The binder covers a mostly helical surface of a DUF302 domain-containing protein from Sulfobacillus benefaciens, where hydrophobic side chains lie among charged and polar ones. It is a 78-residue minibinder that meets this target mainly through its first two helices. Every structure and outcome here comes from a computer model, and none has been tested in the laboratory.

Target sequence: MRGRGCKGMDKPFVVYEVPANPDIAVDQLTSVITSRKLVQYLVVNHRRDMTDNGVVDPPWAYTVIFGNPGAGAKFMATSPRVVSDLPVRIGIHGDAHRSVLVYHRMEHLLGLHDERLLVAGKAVDQLVEDLCQTVGGQVLEDELQ

Starting binder: PSPMEAFVSRRLREAFREALEELRELRREGASEAEQREVVQETIDDVKAFFAGVFGEDVSDAEVLRMLQDFIREEAAQ

Here is the predicted structure of the unmutated complex.
Amino acid sequence: MRGRGCKGMDKPFVVYEVPANPDIAVDQLTSVITSRKLVQYLVVNHRRDMTDNGVVDPPWAYTVIFGNPGAGAKFMATSPRVVSDLPVRIGIHGDAHRSVLVYHRMEHLLGLHDERLLVAGKAVDQLVEDLCQTVGGQVLEDELQ
Amino acid sequence: PSPMEAFVSRRLREAFREALEELRELRREGASEAEQREVVQETIDDVKAFFAGVFGEDVSDAEVLRMLQDFIREEAAQ
Repeated sequence: MRGRGCKGMDKPFVVYEVPANPDIAVDQLTSVITSRKLVQYLVVNHRRDMTDNGVVDPPWAYTVIFGNPGAGAKFMATSPRVVSDLPVRIGIHGDAHRSVLVYHRMEHLLGLHDERLLVAGKAVDQLVEDLCQTVGGQVLEDELQ
Repeated sequence: PSPMEAFVSRRLREAFREALEELRELRREGASEAEQREVVQETIDDVKAFFAGVFGEDVSDAEVLRMLQDFIREEAAQ
């Protein structure tokens, strides 16, 4: 919980693997978000939207956008420009057998705006870690290449 | 307890345990009262930031101190 060492600044992204296709993974993730009483603002279905716009063989992918409005208000009171990087977003992409969940560390992202937000950003990252682990995610030690 | 309550409890207990371990070490080393107060204040600030970041809630220094006191009593009863 202590914000020492800024370890998250060396690895700006966190990546999990889930043994389920993206349609299942997104349903699992949104269910857990709801169970934590967080607000789900939007789910972008990239494959559907790309298909509707003529893309052939689009990636199987989602972006899930969620958060807590009260927390967002406090972050913006400290540094209004963080609005460009809120709320939290988790990307999901994969195939019939597995999905990758990826997000930008909020400690890193919010800290780029204002160092006073490093500790609160780390708290948000701990919550997102709980969500990803609850859906059965396994963290990947290194970012995918 | 709900999954969210379990998550919060786990994170608070981790923070308090780490803080108490750090204080014990400082006391063994003869650290100043100011150094010890700094650890307590850092812990308070971290817990306040946790509630702000996770719930958007303001928690006072006094409220966090009560949580820490409760934790100490619970640990002593084991």

Each round alters the template, the best design so far, and is compared with it. Changed residues always belong to the binder, and the partners they touch belong to the target.

## Round 1: positions 11 and 58

Arg11 in helix 1 rests against the target's Gln126, and Asp58 in a loop forms a salt bridge with Lys74. What follows from changing arginine 11 to tyrosine and aspartate 58 to glutamate?

Predicted affinity is about the same, so the template stays. Tyr11 still meets Gln126 and Glu58 keeps the salt bridge, so each seems to take over its predecessor's job.

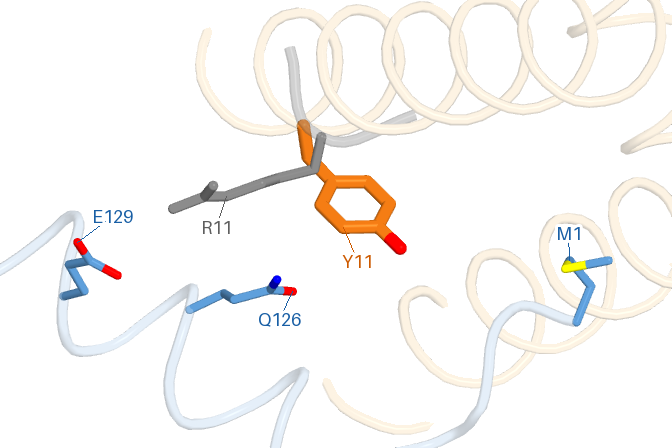
Arginine 11 to tyrosine near the target's Gln126 and Glu129, with the old side chain gray, the new one orange and target residues blue. In every panel, a dashed line is a polar contact in that particular model; the description keeps to bonds found in a majority of the models.

## Round 2: position 46

Asp46 in helix 2 lies against the target's Met1 and Val119. Does changing aspartate 46 to glutamate matter?

The variant is predicted to bind about as well and is set aside. Glu46 leaves Met1 and only grazes Val119, suggesting that the aspartate's exact fit counts for little.

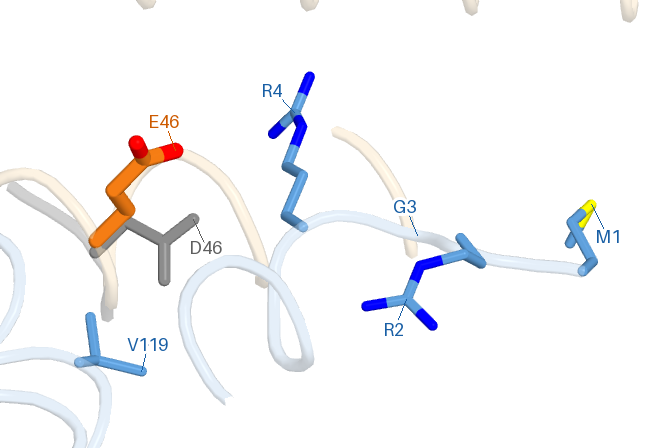
Aspartate 46 to glutamate, with the target's Met1, Arg2 and Val119.

## Round 3: positions 22 and 39

Glu22 in helix 1 forms a salt bridge with the target's Arg2, which Val39 in helix 2 brushes. How does the design fare with glutamate 22 to phenylalanine and valine 39 to leucine?

It is level by the score, and the template stands. Neither new residue holds a lasting target contact, so this salt bridge appears dispensable.

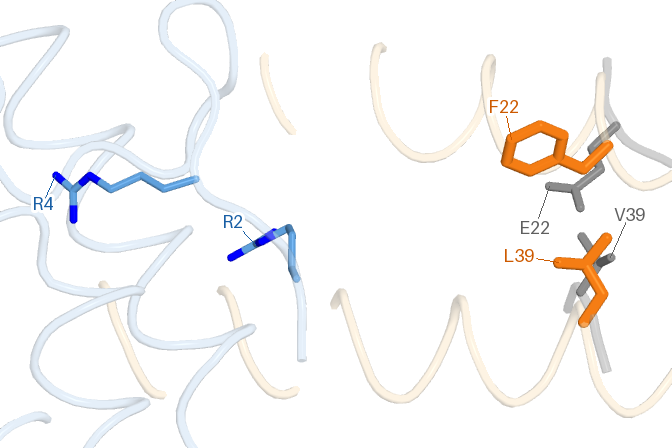
Glutamate 22 to phenylalanine and valine 39 to leucine, with the target's Arg2 and Arg4.

## Round 4: positions 52 and 55

In helix 2, Ala52 lightly touches the target's Ala71 and Lys74, and Phe55 skims Asn68. What happens with alanine 52 to methionine and phenylalanine 55 to proline?

Predicted affinity decreases sharply, and both changes are dropped. The model cannot place the binder reliably. Proline lacks a backbone amide hydrogen and may distort the helix, or methionine may crowd the target.

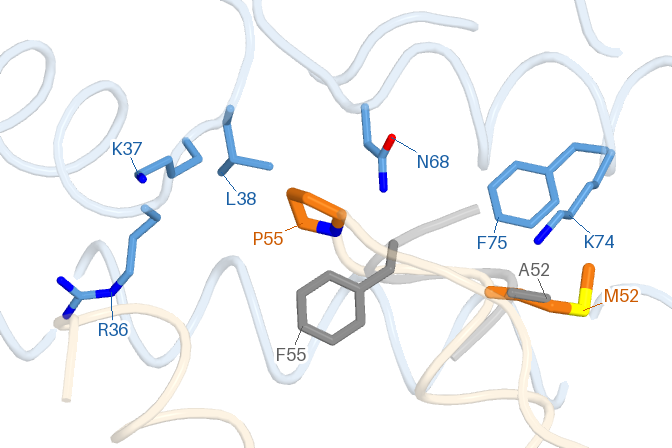
Alanine 52 to methionine and phenylalanine 55 to proline, with the target's Leu38, Asn68, Lys74 and Phe75.

## Round 5: positions 4 and 22

Met4 in helix 1 nestles against the target's Arg36 and Leu127, while Glu22 pairs with Arg2. What comes of methionine 4 to tyrosine with glutamate 22 to serine?

The variant is far inferior by the score and is discarded. No dependable pose emerges. Since round 3 tolerates losing Glu22, suspicion falls on the rigid tyrosine ring, which may not fit where flexible methionine does.

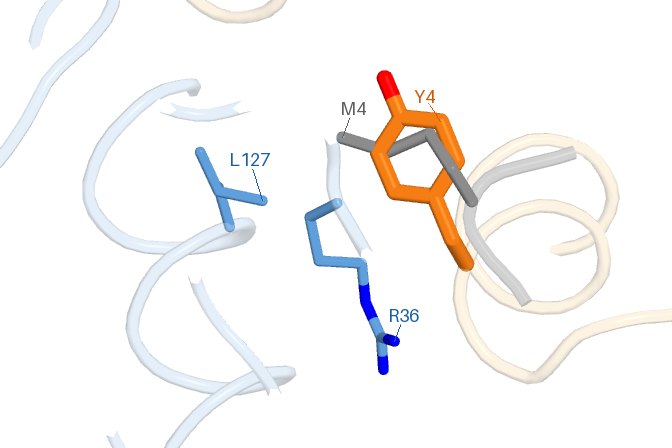
Methionine 4 to tyrosine, with the target's Arg36 and Leu127.

## Round 6: position 49

Ala49 in helix 2 sits against the target's Val119 and Ala120. What does alanine 49 to leucine do?

Predicted affinity hardly moves, leaving the template in place. Leu49 keeps Val119 but loses Ala120, so the extra bulk seems to be accommodated without adding useful packing.

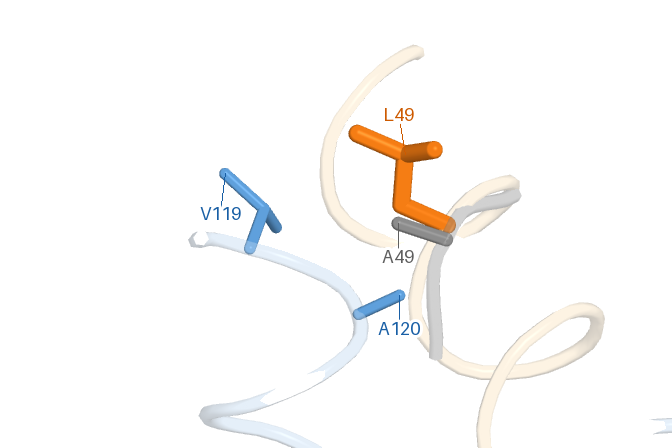
Alanine 49 to leucine, with the target's Val119 and Ala120.

## Round 7: positions 7 and 42

Phe7 in helix 1 spans the target's Gln126, Leu127 and Asp130, and Glu42 in helix 2 forms a salt bridge with Arg2. How do phenylalanine 7 to leucine and glutamate 42 to methionine affect the design?

It is predicted to bind worse, and neither change is kept. Its placement becomes uncertain. Leucine may cover too little of the ring's footprint, though the loss of Glu42's charge could contribute.

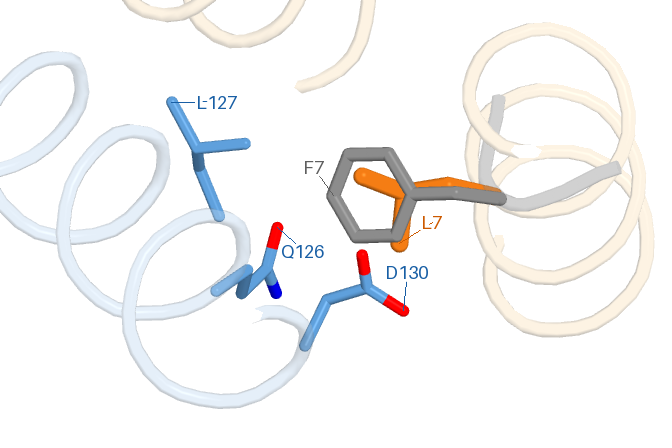
Phenylalanine 7 to leucine, with the target's Gln126, Leu127 and Asp130.

## Round 8: positions 18 and 22

Glu18 in helix 1 has no regular target partner, while Glu22 pairs with Arg2. What is the effect of glutamate 18 to glutamine and glutamate 22 to leucine?

The score is essentially unchanged, as is the template. Neither replacement engages the target consistently, which again suggests that Glu22's charge is optional.

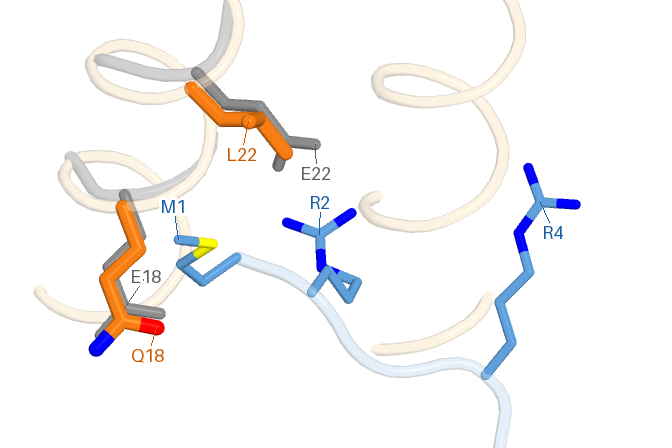
Glutamate 18 to glutamine and glutamate 22 to leucine, with the target's Met1, Arg2 and Arg4.

## Round 9: position 11

Arg11 leans on the target's Gln126. What happens on changing arginine 11 to valine?

Predicted affinity increases, and this design becomes the template. Val11 touches the same Gln126, so the contacts do not explain the gain. A compact side chain may simply settle here more easily than arginine or the tyrosine of round 1.

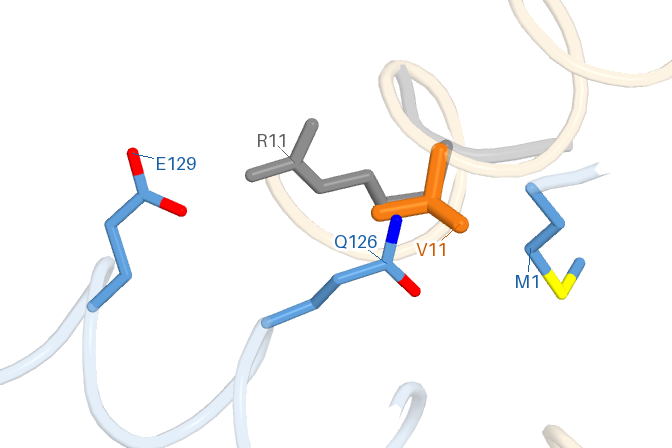
Arginine 11 to valine, with the target's Gln126 and Glu129.

## Round 10: positions 11 and 50

Val11 meets the target's Gln126, and Phe50 in helix 2 covers Ala123. Where do valine 11 to glycine and phenylalanine 50 to leucine leave the design?

It is predicted to bind much worse and is not retained. The model finds no trustworthy arrangement. Both changes remove hydrophobic bulk, and glycine may also loosen helix 1.

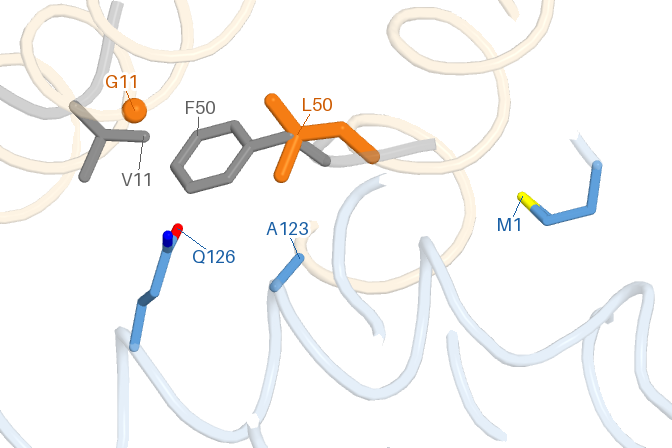
Valine 11 to glycine and phenylalanine 50 to leucine, with the target's Ala123 and Gln126.

## Round 11: positions 50 and 55

Phe50 lies over the target's Ala123, and Phe55 grazes Asn68. What results from phenylalanine 50 to leucine with phenylalanine 55 to tryptophan?

This pair is inferior by the score, so the template holds. Leu50 scarcely reaches Ala123, and Trp55 only skims Asn68. The binder gains contacts with the target's Arg36, Leu38 and Asn68, while its Val11, Asp46 and Val54 lose their packing on Gln126, Val119 and Ala123, respectively. It may be shifting away from that helix.

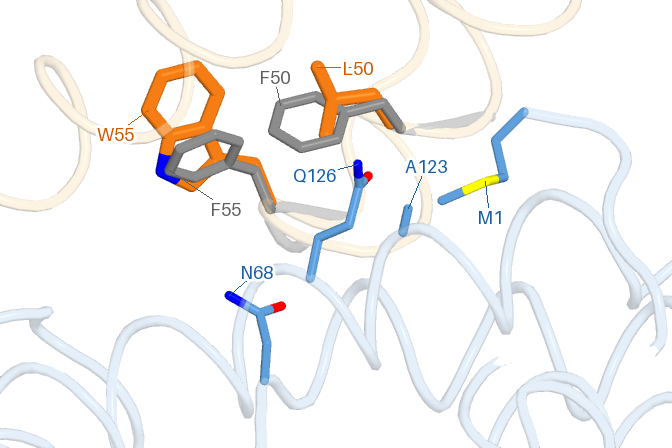
Phenylalanine 50 to leucine and phenylalanine 55 to tryptophan, with the target's Asn68 and Ala123.

## Round 12: positions 42 and 50

In the template, Glu42 rests on the target's Arg2 and Phe50 on Ala123. How does glutamate 42 to leucine combine with phenylalanine 50 to leucine?

Predicted affinity decreases, and the pair is dropped. Leu42 just brushes Arg2, and Leu50 still meets Ala123. New contacts form with the target's Leu38 and Asn68, but packing on Gln126, Val119 and Lys74 is lost. Leu50 recurs in rounds 10 to 12, making it the likely liability, although it is never tested alone.

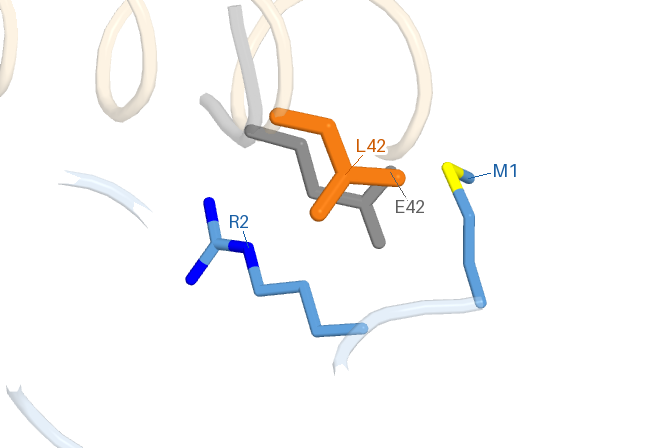
Glutamate 42 to leucine, with the target's Met1 and Arg2.

## Round 13: positions 54 and 58

Val54 in helix 2 presses on the target's Ala123 and Leu127, and Asp58 pairs with Lys74. What do valine 54 to alanine and aspartate 58 to threonine bring?

The variant is predicted to bind worse and is left behind. Ala54 makes only glancing contacts, and Thr58 offers Lys74 a hydrogen bond in place of the salt bridge. The binder's Met4, Asp46 and Ala49 also lose packing. Thinner hydrophobic cover or the missing charge could be responsible.

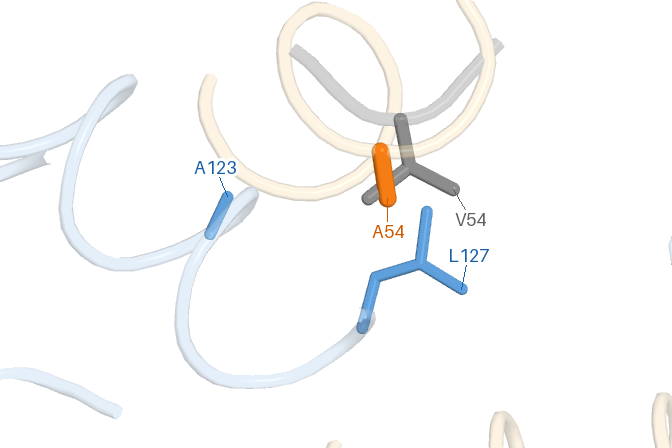
Valine 54 to alanine, with the target's Ala123 and Leu127.

## Round 14: positions 39 and 53

Val39 brushes the target's Arg2, while Gly53 in helix 2 hovers by Ala71, Phe75, Ala120 and Val124. What follows from valine 39 to phenylalanine and glycine 53 to alanine?

The design is superior by the score, and both changes enter the template. Ala53 packs against Phe75 and Ala120, whereas Phe39 has no lasting target contact. The binder's Ala49 loses Ala120, and Val54 loses Leu127. The new methyl plausibly fills a small hollow and steadies the helix, though its effect is not separated from that of Phe39.

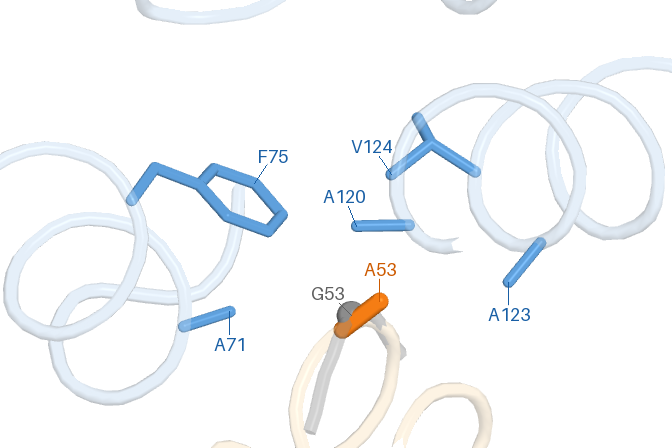
Glycine 53 to alanine, with the target's Ala71, Phe75, Ala120 and Val124.

## Round 15: position 53

Ala53 sits against the target's Phe75 and Ala120. How does the design respond to alanine 53 to lysine?

Predicted affinity decreases steeply, so alanine stays. No reliable pose remains. A hydrophobic hollow that accepts glycine or alanine probably has neither room for lysine nor a partner for its charge.

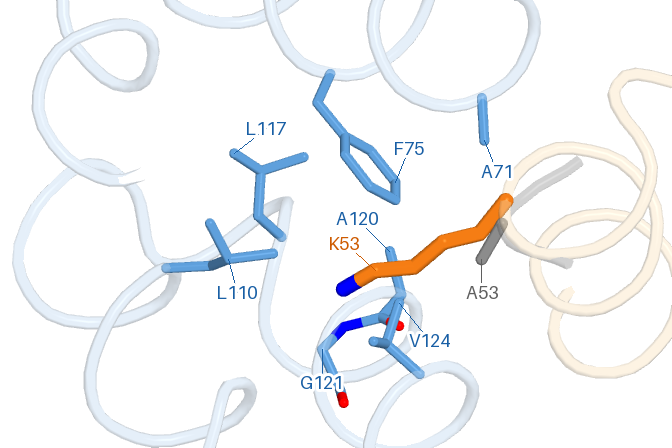
Alanine 53 to lysine, laid onto the earlier design's pose, with the target's Phe75, Leu117, Ala120 and Val124.

## Round 16: positions 52 and 55

Ala52 now rests on the target's Lys74, and Phe55 grazes Asn68. What comes of alanine 52 to glycine with phenylalanine 55 to leucine?

The variant is predicted to bind better and becomes the template. Gly52 lightly touches Ala71 and Lys74, and Leu55 makes a backbone hydrogen bond to Asn68. The binder's Met4 gains Leu38, and Val54 regains Leu127. Less bulk may let the intact helix settle closer, but neither change can be credited alone.

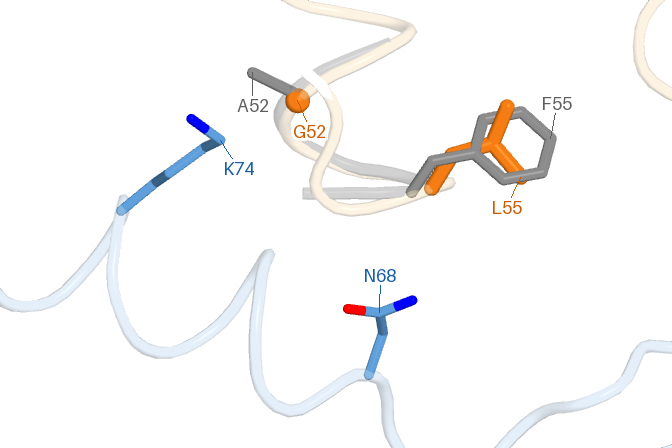
Alanine 52 to glycine and phenylalanine 55 to leucine, with the target's Asn68 and Lys74.

## Round 17: positions 7 and 11

Phe7 covers the target's Gln126, Leu127 and Asp130, while Val11 now only skims Gln126. What happens with phenylalanine 7 to threonine and valine 11 to methionine?

The result is far inferior by the score, and the template is kept. Thr7 hydrogen-bonds to Arg36 and Asp130, Met11 reaches Leu127 and Asp130, and the binder's Met4 loses Leu38. The new contacts apparently cannot replace a broad aromatic face.

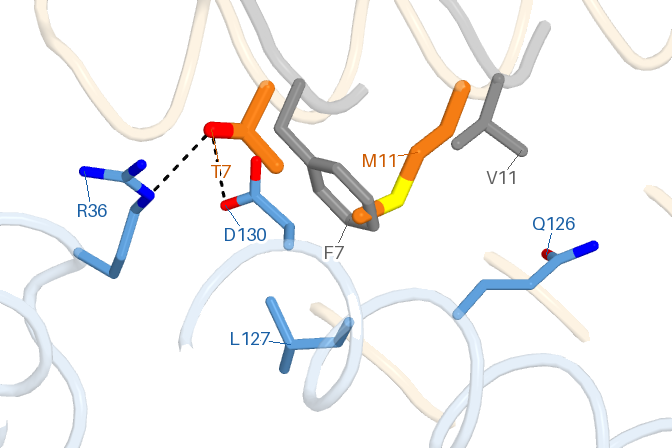
Phenylalanine 7 to threonine and valine 11 to methionine, with the target's Arg36, Gln126, Leu127 and Asp130.

## Round 18: positions 7 and 50

Phe7 lies across the target's Gln126, Leu127 and Asp130, and Phe50 over Ala123. How do phenylalanine 7 to methionine and phenylalanine 50 to tyrosine fare?

Predicted affinity decreases greatly, and both are rejected. Met7 keeps Leu127 and Asp130 but misses Gln126, while Tyr50 stays on Ala123. Reduced coverage at position 7, a polar hydroxyl at position 50, or both may be to blame.

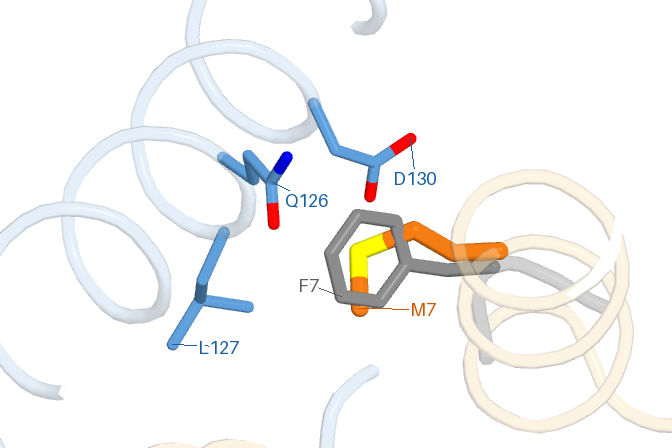
Phenylalanine 7 to methionine, with the target's Gln126, Leu127 and Asp130.

## Round 19: positions 50 and 57

Phe50 rests on the target's Ala123, and Glu57 in the loop brushes Lys74. What is the effect of phenylalanine 50 to tyrosine with glutamate 57 to lysine?

The design is predicted to bind far worse and is not adopted. The new residues keep the same contacts, so these do not explain the drop. Tyr50, shared with round 18, may bury its hydroxyl unfavorably, and Lys57 may also repel Lys74.

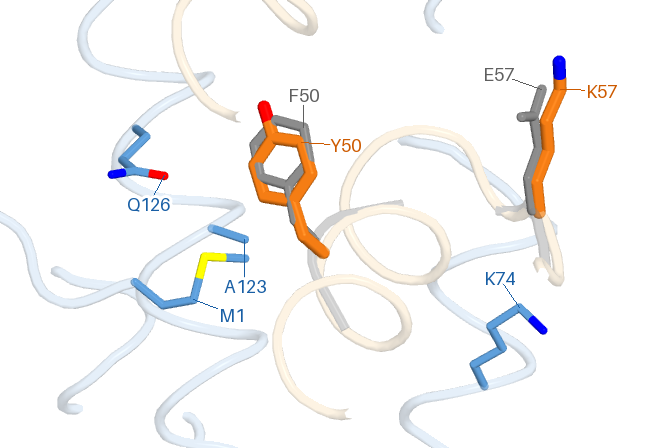
Phenylalanine 50 to tyrosine and glutamate 57 to lysine, with the target's Lys74 and Ala123.

## The overall best design

The template from round 16 is the best design, far superior to the start by the score and with a confidently modelled interface. It carries arginine 11 to valine, valine 39 to phenylalanine, alanine 52 to glycine, glycine 53 to alanine and phenylalanine 55 to leucine.

Final binder: PSPMEAFVSRVLREAFREALEELRELRREGASEAEQREFVQETIDDVKAFFGAVLGEDVSDAEVLRMLQDFIREEAAQ

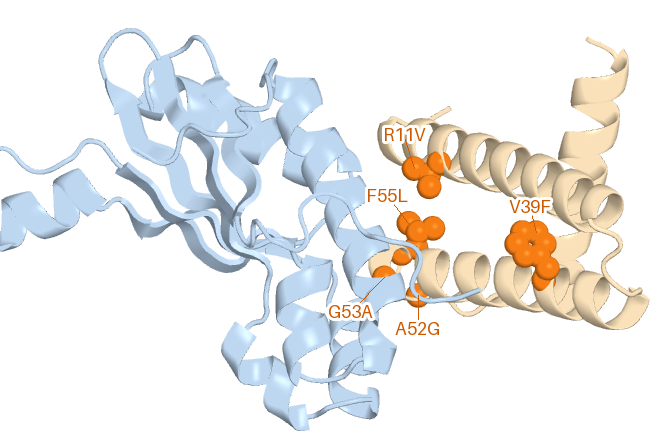
The final complex, with the target pale blue, the binder pale orange and side chains that differ from the start as orange spheres.

## What this target wants

The predictions favor hydrophobic cover along the target helix running from Val119 to Asp130. In the binder's first helix, that means flexible Met4 against Arg36, Leu38 and Leu127, aromatic Phe7 across Gln126, Leu127 and Asp130, and compact Val11 nearby. In its second helix, Phe50 covers Ala123, Val54 meets Ala123 and Leu127, and small Ala53 fits against Phe75 and Ala120. Gly52 and Leu55 are favored as a pair, with the Leu55 backbone bonding to Asn68.

Salt bridges flank this patch, from the binder's Arg10 to the target's Asp130 and from Asp58 to Lys74, though neither is tested alone. Binder positions 18, 22, 46 and 49 appear more tolerant.

The clearest thing to avoid is lysine at position 53, and probably other long or charged side chains there. On the evidence of paired changes, the predictions also disfavor replacing Phe7 or Phe50, shrinking Val54, putting tyrosine at position 4, or bringing methionine and proline into positions 52 and 55.